The antibody Fv described here covers a patch of a DUF1905 domain-containing protein from Alphaproteobacteria. The patch comprises a loop bearing both acidic and basic side chains, some largely polar strand residues, and an alanine-rich stretch of helix.

Target sequence: MPHAEITFSTRILRKQDDLPRYVVVKPAHVPGRNSAFPAEVTLNGIGPFERNIRPWGKGSDVFFFNLTAAQCAKAGLKTNDTCQVTITPKG

Starting design: VH: QVQLVQSGAEVKKPGASVKVSCKASGYTSAKHAMHWVRQAPGQGLEWMGRIVPGSGDTKYAPRLQDRVTMTRDTSTSTVYMELSSLRSEDTAVYYCARFIPKVNVKHYWGQGTTVTVSS VL: DVVMTQSPLSLPVTLGQPASISCKSSQSDRHSYGDIFPNWFQQRPGQSPRRLIYETSHRDSGVPDRFSGSGSGTDFTLKISRVEAEDVGVYYCMQMRQWPFTFGQGTRLEIK

Folding the sequences together gives this model.
């Protein structure tokens, strides 16, 4: 199914206070993907938000997408909180 | 409520160093970064780097990292930017600023400090 | 580095008419950046910059609602629905998603 919705729980991560928060997407959740792709995402049911799910690179096989402060606030999420993520690929 | 007050104008010779101060008055959090941005005459804005006052942690723009040093004095709520080996192209207004990506938190810029580098 | 490209660089506008400023982000290498959600700053003549818009479309407190931001992907826009004399100045977009943080070149808005 090319548009299968994917749901998983993960932590909201952040490298530094002045960089954006992000979500890591494991390869098992995006099988067959090796490049960036557009998707709609939700965080604890809040959304959808349009995002490009991008490879991490640097020898890692994970993907990621970043978040805004407004989106985290709307979803009631702080750094290191666990949330339920839903990804609906658009292609 | 928060005011960022910078030190006064400086005139320098090429090869010298300059150290600009930025004092926060009013409420501020030591965990929020203080950024430095400069603007050459008639030109746009250039991000130079930032310091987190509480930890002293710094990040510098790669173009400037060999010449810029940012420090802080937590007892006076003051941060400093020092630029060494000055050249004429370093002539600019230097701003400190807070960029906080949170709703309900104000952003502030200092009044700017003019640094003129001339022979 | 993420390059933010503004257009136009000079924008003469008749009072009461709309103005639109474009900001486009470069696509860098195949990893690291994520989506860009720019800030917009206004710098009036002789003053320090002030933030108008954060995270693409959110107005700061005290910013008139004639200012709006929009966009996604790499293409972003600041609009002023009805230009007033106090809007004269230079407008900058800025990204804060990848170090080094970068500004557009600026758009000078003038009343003609």
């Amino acid at each position: 199914m090319p548009h299968a919705e994917i749901t998983f729980s993960t932590r909201i991560l952040r490298k530094q206070d002045d960089l954006p928060r992000y979500v890591v997407v494991k390869p098992a959740h995006v099988p067959g993907r090796n490049s960036a792709f557009p998707a709609e995402v939700t965080l604890n049911g809040i959304g959808p938000f349009e995002r490009n799910i991008r490879p991490w690179g640097k020898g890692s096989d994970v993907f990621f997408f970043n978040l805004t402060a407004a989106q985290c606030a709307k979803a009631g999420l702080k750094t290191n909180d666990t949330c339920q993520v839903t990804i609906t690929p658009k292609g | 409520q928060v005011q960022l007050v910078q030190s006064g104008a400086e005139v320098k010779k090429p090869g010298a160093s300059v150290k600009v101060s930025c004092k926060a008055s009013g409420y501020t959090s030591a965990k929020h970064a203080m950024h430095w941005v400069r603007q050459a005459p008639g030109q746009g804005l250039e991000w130079m780097g930032r310091i987190v006052p509480g930890s002293g942690d710094t990040k510098y723009a790669p173009r400037l990292q060999d010449r810029v040093t940012m420090t802080r004095d937590t007892s006076t709520s003051t941060v400093y930017m020092e630029l060494s080996s000055l050249r004429s192209e370093d002539t600019a207004v230097y701003y400190c600023a807070r960029f906080i990506p949170k709703v309900n938190v104000k952003h502030y810029w200092g009044q700017g400090t003019t640094v003129t580098v001339s022979s | 580095d993420v390059v933010m490209t503004q257009s136009p660089l000079s924008l003469p506008v008749t009072l009461g008419q709309p103005a639109s400023i474009s900001c486009k982000s470069s696509q860098s290498d195949r990893h690291s950046y994520g989506d860009i959600f720019p800030n917009w700053f206004q710098q009036r003549p002789g003053q320090s910059p002030r933030r108008l818009i954060y995270e693409t479309s959110h107005r700061d407190s005290g910013v008139p609602d004639r200012f709006s931001g929009s966009g996604s992907g790499t293409d972003f826009t600041l609009k002023i629905s009805r230009v007033e004399a106090e809007d004269v100045g230079v407008y900058y977009c800025m990204q804060m998603r990848q170090w080094p943080f970068t500004f557009g070149q600026g758009t000078r808005l003038e009343i003609k």

All structures and binding outcomes here are computational estimates, and none has been measured. Residues are numbered sequentially along each chain, with the antibody's marked heavy or light. Each variant is built on and compared with the template, the best design so far.

At the start, heavy Arg50 forms a salt bridge with Asp18 in the target loop, while light Trp99 and Phe101 lie against target Asp18 and Leu19. Light Asp35 and Phe37 reach the strands, and light Glu55 and His58 meet the helix.

## Light R30K + F37N

These two CDR-L1 mutations are predicted to weaken binding greatly. Light Arg30 has no steady contact in the template, whereas light Phe37 rests against target Arg51 and Thr68. Replacing that broad ring with a small polar amide is the likelier cause, but the variant cannot be placed reliably on the target and neither mutation is tested alone.

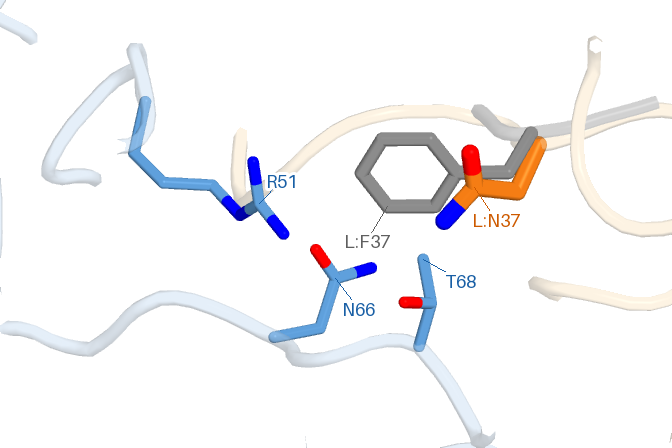
Light F37N laid onto the earlier pose, with the old side chain gray, the new one orange, and target Arg51, Asn66 and Thr68 blue. Each close-up shows one of several predicted models, with close polar atoms joined by dashes; the discussion ignores those that don't recur across predictions.

## Light R30F + W99S

This variant is predicted to bind far worse. In the template, light Trp99 of CDR-L3 spreads across target Gln16, Asp18 and Leu19, a surface that serine is too small to cover. Lost packing is a plausible explanation, although there is no trustworthy pose to inspect and light Phe30 may contribute.

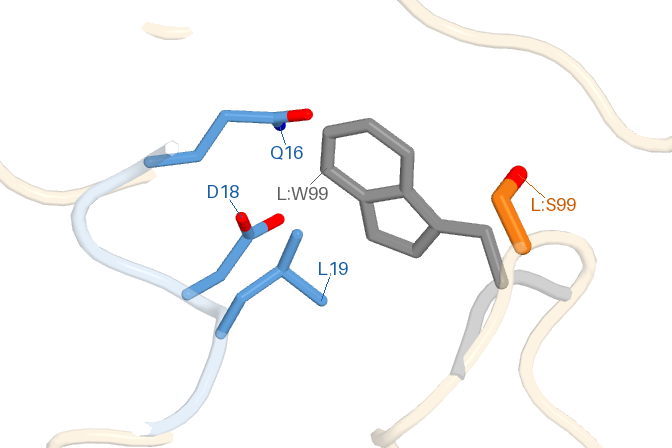
Light W99S beside target Gln16, Asp18 and Leu19.

## Heavy P101Q + light R30E

Together these mutations are predicted to strengthen binding greatly, and the variant becomes the template. Heavy Pro101 in CDR-H3 only grazes target Arg14 and Ala69. Glutamine packs against target Asp18 and hydrogen-bonds to its backbone, while its own backbone bonds to target Arg14. Removing proline's constraint may help CDR-H3 settle against the target loop.

Light Glu30 brushes target Lys58, an agreeable pairing of charges. Elsewhere, heavy His35 replaces heavy Arg50 in packing against target Asp18, and heavy Val103 meets target Ala69. The contacts point toward the glutamine, but the mutations' effects are not separated.

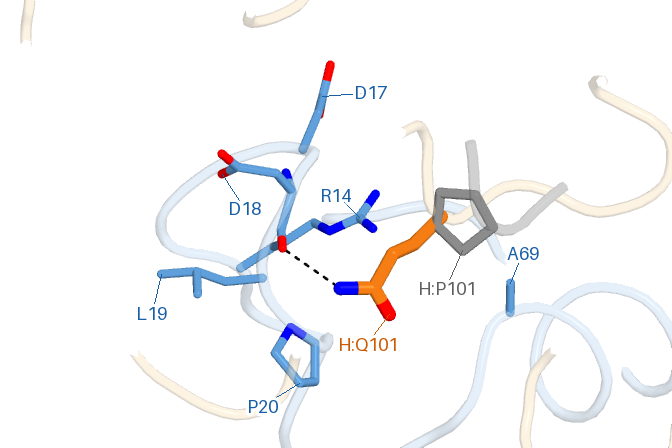
Heavy P101Q with target Arg14, Asp17, Asp18, Leu19, Pro20 and Ala69.

## Light E30W + M96G

The pair is predicted to be harmful. Light Trp30 lies more fully against target Lys58 than glutamate does, and heavy Ala33 and Val52 gain packing on the target loop. Light position 96 in CDR-L3 skims target Asp18, Leu19 and Pro20 with either residue. These contacts do not explain the loss, though glycine might leave CDR-L3 less well supported.

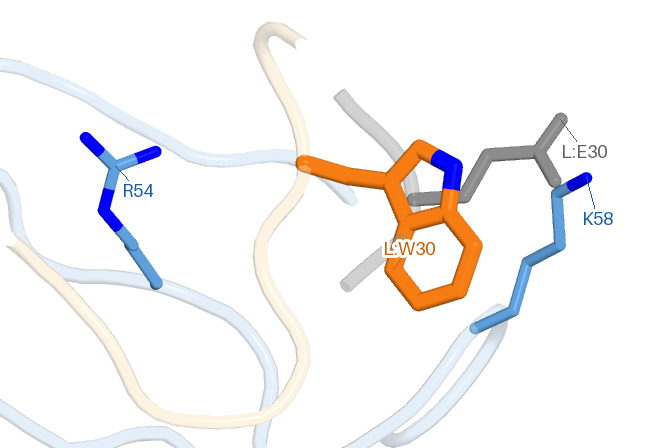
Light E30W near target Arg54 and Lys58.

## Heavy R50Y + Q101F

These mutations are predicted to destabilize the complex severely. Both affect partners of target Asp18: heavy Arg50 in CDR-H2 pairs with its charge, and heavy Gln101 bonds to its backbone. Tyrosine lacks the positive charge, and phenylalanine lacks the amide. With no dependable pose for the variant, loss of this polar recognition remains an inference.

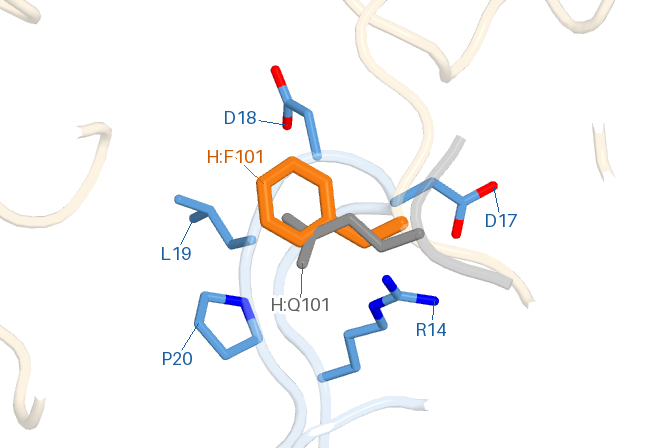
Heavy Q101F among target Arg14, Asp17, Asp18, Leu19 and Pro20.

## Heavy K102E

This charge reversal in CDR-H3 is predicted to be helpful and is carried forward. Heavy Lys102 makes only a glancing contact with target Ala69, but glutamate forms salt bridges with target Arg14 and Arg21. An acid probably suits this basic part of the loop better than another positive charge.

The effects spread beyond the mutated residue. Heavy Lys31 and Val52 engage target Gln16, and heavy Ala33 packs against target Asp18. Meanwhile, light Phe101 loses its packing on that aspartate, and light Asp35 its backbone bond to target Asn66.

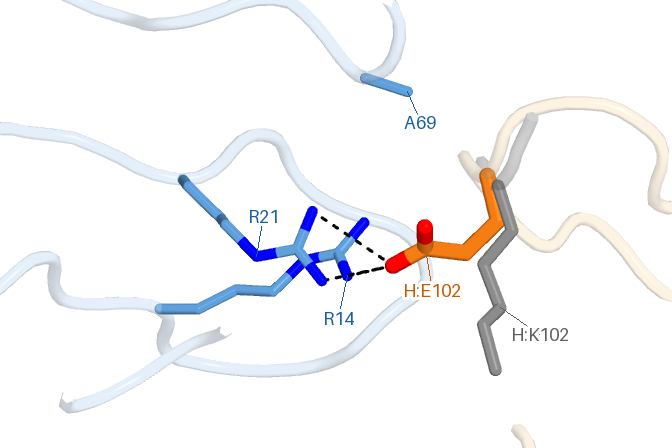
Heavy K102E with target Arg14, Arg21 and Ala69.

## Heavy H32K

The variant is inferior by the score. Heavy His32 in CDR-H1 hydrogen-bonds to target Asp17, and lysine turns this into a salt bridge. Heavy Val103 also reaches target Ala73, but the backbone bond from heavy Lys31 to target Gln16 disappears. The new charge pair may not repay that loss and the cost of stripping water from a flexible lysine.

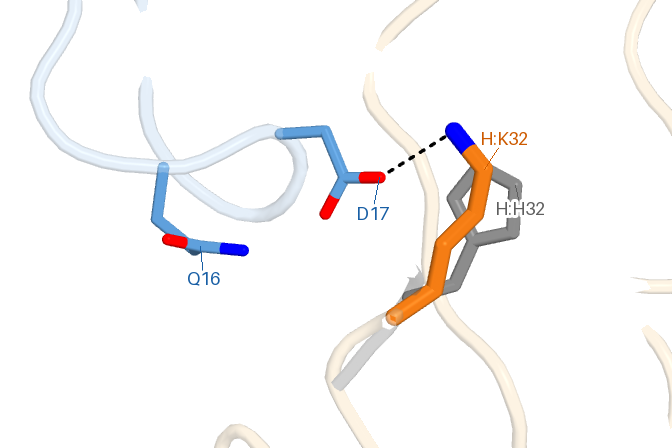
Heavy H32K beside target Gln16 and Asp17.

## Light R97T + W99Y

This CDR-L3 variant is predicted to bind better and becomes the template. Light Trp99, which by now packs only against target Leu19, gives way to a tyrosine that keeps this contact and both packs against and hydrogen-bonds to target Asp18. Light Thr97 gives up arginine's packing on target Pro20 and makes only faint contacts.

Light Phe101 returns to target Asp18 as heavy Ala33 withdraws. A ring bearing a hydroxyl seems well suited to neighboring leucine and aspartate residues, but either mutation could supply the gain.

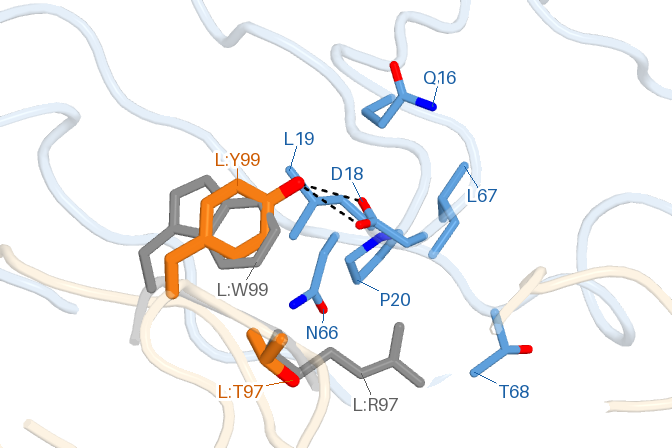
Light R97T + W99Y with nearby target residues, including Asp18, Leu19, Pro20 and Asn66.

## Heavy E102Y + light Y99K

The combination is predicted to be very harmful. Heavy Tyr102 lies against target Asp17 and Arg21 but forfeits glutamate's salt bridges. Light Lys99 gains a salt bridge to target Asp18 while losing the ring's packing there and on target Leu19. Heavy Val52 also leaves target Gln16. Either mutation, or both, could account for the drop.

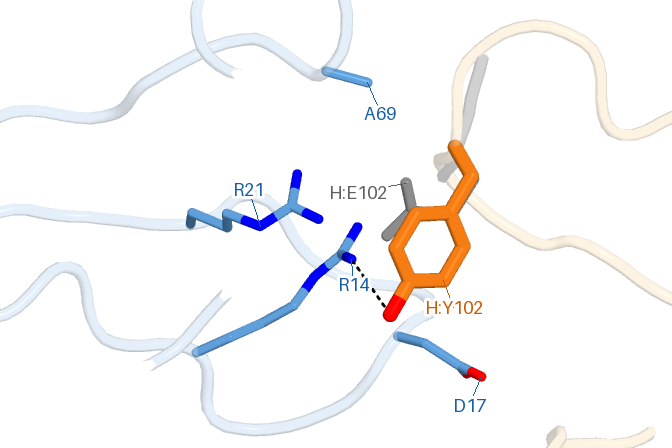
Heavy E102Y with target Arg14, Asp17, Arg21 and Ala69.

## Light D35E

Lengthening this CDR-L1 acid is predicted to be harmless but no help, so the template stands. Glutamate keeps the hydrogen bonds to target Asn52 and Asn66, and trades packing on target Arg51 for a salt bridge with target Arg54. The exchange appears roughly even.

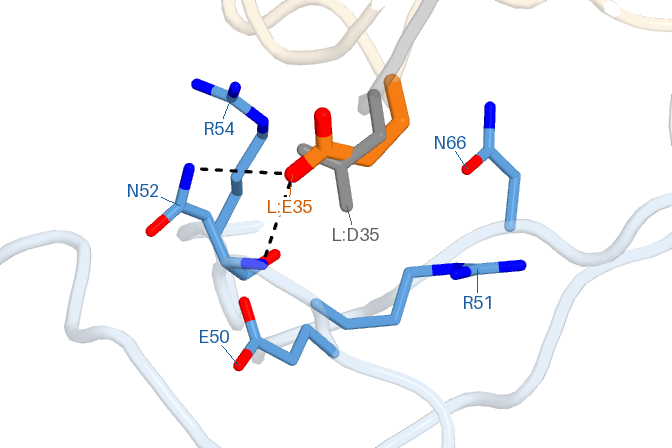
Light D35E with target Glu50, Arg51, Asn52, Arg54 and Asn66.

## Heavy A33T + V103Y

This variant is level with the template by the score and is not kept. In CDR-H1, heavy Thr33 hydrogen-bonds to target Gln16 and Asp17, which alanine hardly reaches. In CDR-H3, heavy Tyr103 extends valine's coverage of target Ala69 and Ala70 to Ala73. Backbone bonds from heavy Lys31 to target Gln16 and light Tyr33 to target Arg54 are lost, perhaps offsetting the gains.

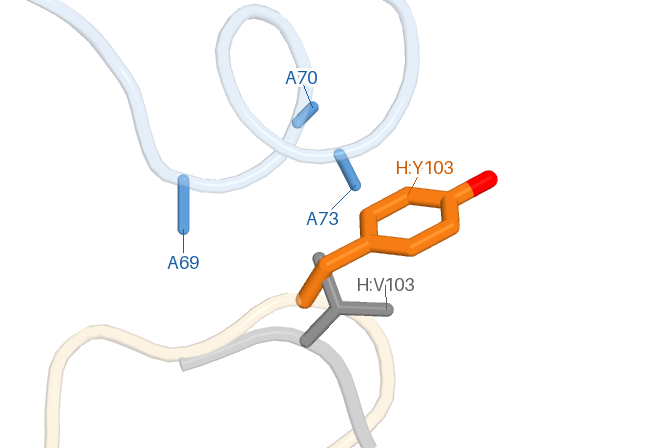
Heavy V103Y beside target Ala69, Ala70 and Ala73.

## Light S28T

Predicted binding is essentially unchanged, and serine stays. Light Ser28 in CDR-L1 just brushes target Arg54, while threonine has no lasting contact. The position seems too peripheral for an added methyl group to matter.

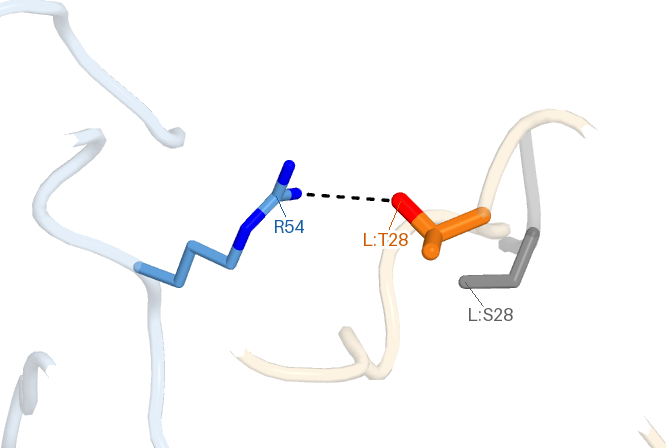
Light S28T near target Arg54.

## Light G34S

This CDR-L1 mutation is predicted to be neutral and is not adopted. Light Gly34 skims target Arg54, Phe64 and Asn66, and serine retains only the faint arginine contact. A small side chain apparently fits without finding a useful partner.

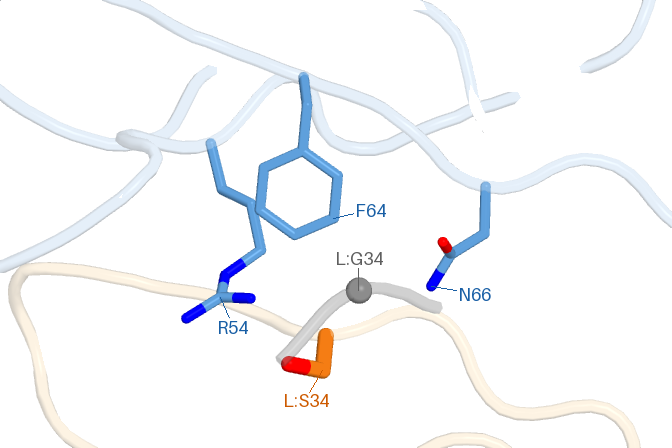
Light G34S with target Arg54, Phe64 and Asn66.

## Light D35T

The variant is predicted to bind about as well as the template, which is retained. Threonine loses aspartate's hydrogen bonds to target Asn52 and its packing on target Arg51, keeping only the backbone bond to target Asn66. Together with light D35E, this suggests that the side-chain contacts add little, perhaps because water serves those polar groups equally well.

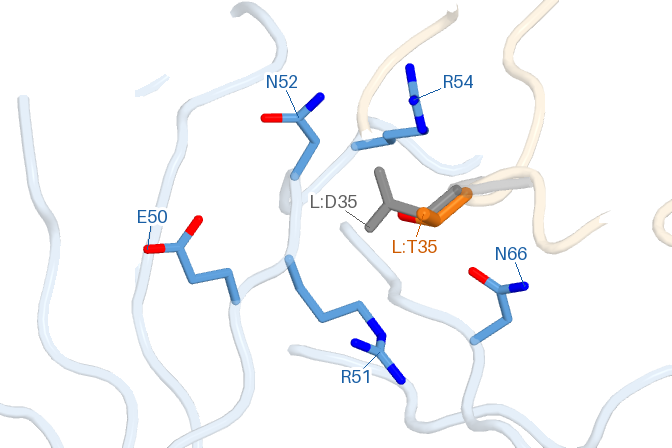
Light D35T with target Glu50, Arg51, Asn52, Arg54 and Asn66.

## Light H58N

This CDR-L2 mutation is predicted neither to stabilize nor to destabilize the complex, and histidine remains. Light His58 rests on target Ala70, which the smaller asparagine scarcely reaches. That packing probably contributes little.

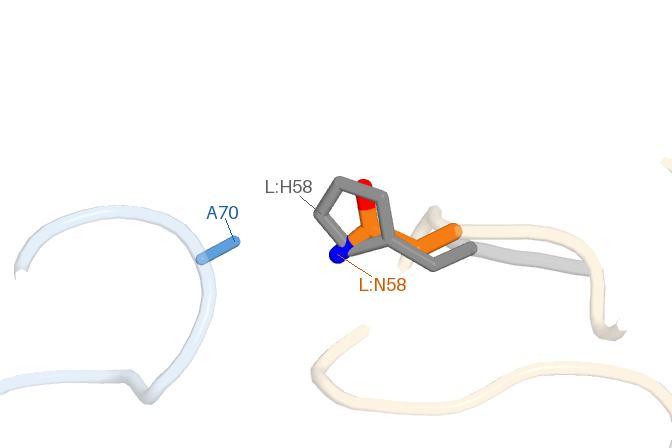
Light H58N beside target Ala70.

## Light F37Y + Y99H

The pair is predicted to be harmless, with no gain to carry forward. Light Tyr37 preserves phenylalanine's packing on target Arg51 and Thr68 and adds a hydrogen bond to the arginine. Light His99 stays against target Leu19 but loses tyrosine's contacts with target Asp18. Both rings may be adequate substitutes, or a gain may cancel a loss.

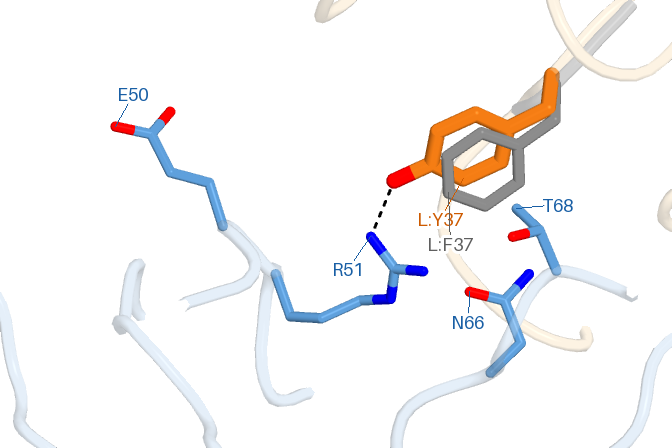
Light F37Y with target Glu50, Arg51, Asn66 and Thr68.

## Heavy F99D + light E30L

These mutations are predicted to weaken binding. Light position 30 has no steady contact before or after. Heavy Phe99 in CDR-H3 only grazes target Asp17 and Asp18, and aspartate only the latter, but the neighbors lose contacts. Heavy His35 no longer bonds to target Asp18, while heavy Ile100 loses packing, and heavy Gln101 a backbone bond, with target Asp17. The ring may support these residues, or the new acid may repel the target's aspartates. An effect of light Leu30 cannot be excluded.

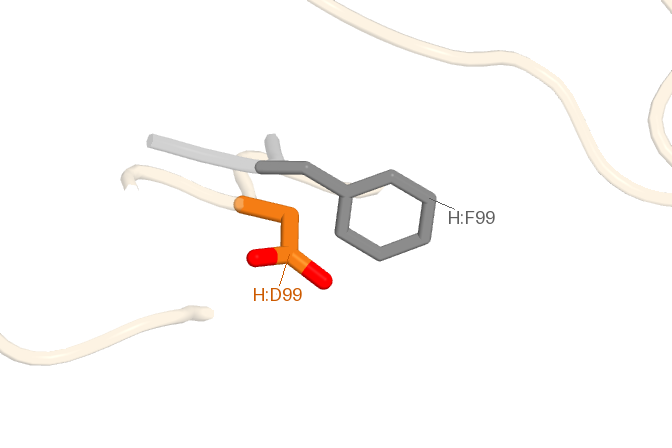
Heavy F99D, with no target residue close enough to draw.

## Light H31I

By the score, this CDR-L1 variant is equivalent to the template, which stays. Neither histidine nor isoleucine holds a steady contact with the target here, which probably explains the indifference.

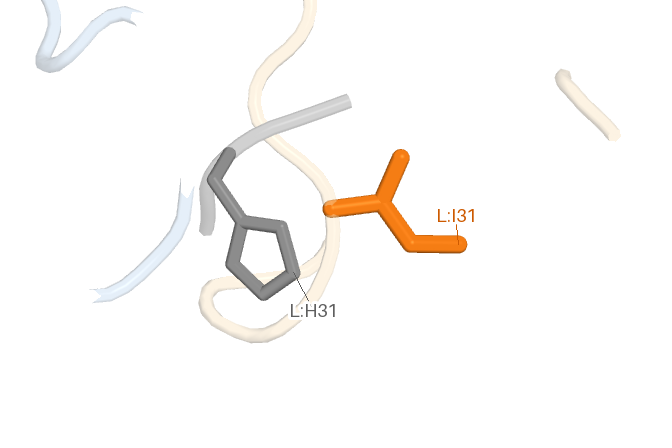
Light H31I, with the old binder laid onto the new pose and no target residue near enough to show.

## What the predictions favor

The best design carries heavy P101Q + K102E and light R30E + R97T + W99Y. It is predicted to bind far better than the start, and its interface is modelled with confidence.

Final design: VH: QVQLVQSGAEVKKPGASVKVSCKASGYTSAKHAMHWVRQAPGQGLEWMGRIVPGSGDTKYAPRLQDRVTMTRDTSTSTVYMELSSLRSEDTAVYYCARFIQEVNVKHYWGQGTTVTVSS VL: DVVMTQSPLSLPVTLGQPASISCKSSQSDEHSYGDIFPNWFQQRPGQSPRRLIYETSHRDSGVPDRFSGSGSGTDFTLKISRVEAEDVGVYYCMQMTQYPFTFGQGTRLEIK

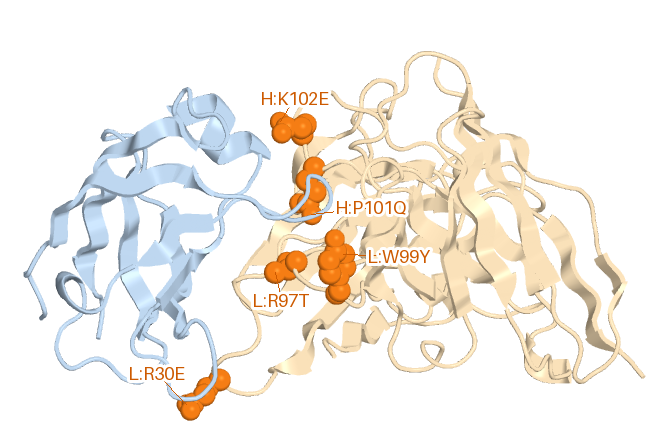
The whole final complex, with the target pale blue, the binder pale orange and side chains that differ from the start as orange spheres.

Above all, the predictions favor close polar matching to the target loop from Arg14 to Arg21. The clearest case is an acid at heavy 102, facing both arginines. Target Asp18 is surrounded by a positive charge at heavy 50, hydrogen-bonding side chains at heavy 35 and 101, and aromatic rings at light 99 and 101 that also cover target Leu19. Support for these comes from contacts and paired mutations, so their individual worth is less certain. Beside target Asp17, histidine is preferred to lysine at heavy 32.

Beyond the loop, the predictions favor an aromatic ring at light 37, against target Arg51 and Thr68. Heavy Val103 and the unvaried light Glu55 cover the helix, while light 28, 31, 34, 35 and 58 tolerate the substitutions tried.

The paired mutations argue against small polar replacements for the rings at light 37 and 99, aromatic replacements at heavy 50, 101 and 102, and an acid at heavy 99. A new salt bridge is not enough in itself: both variants that place a lysine against a target aspartate lose other contacts and are predicted to bind worse.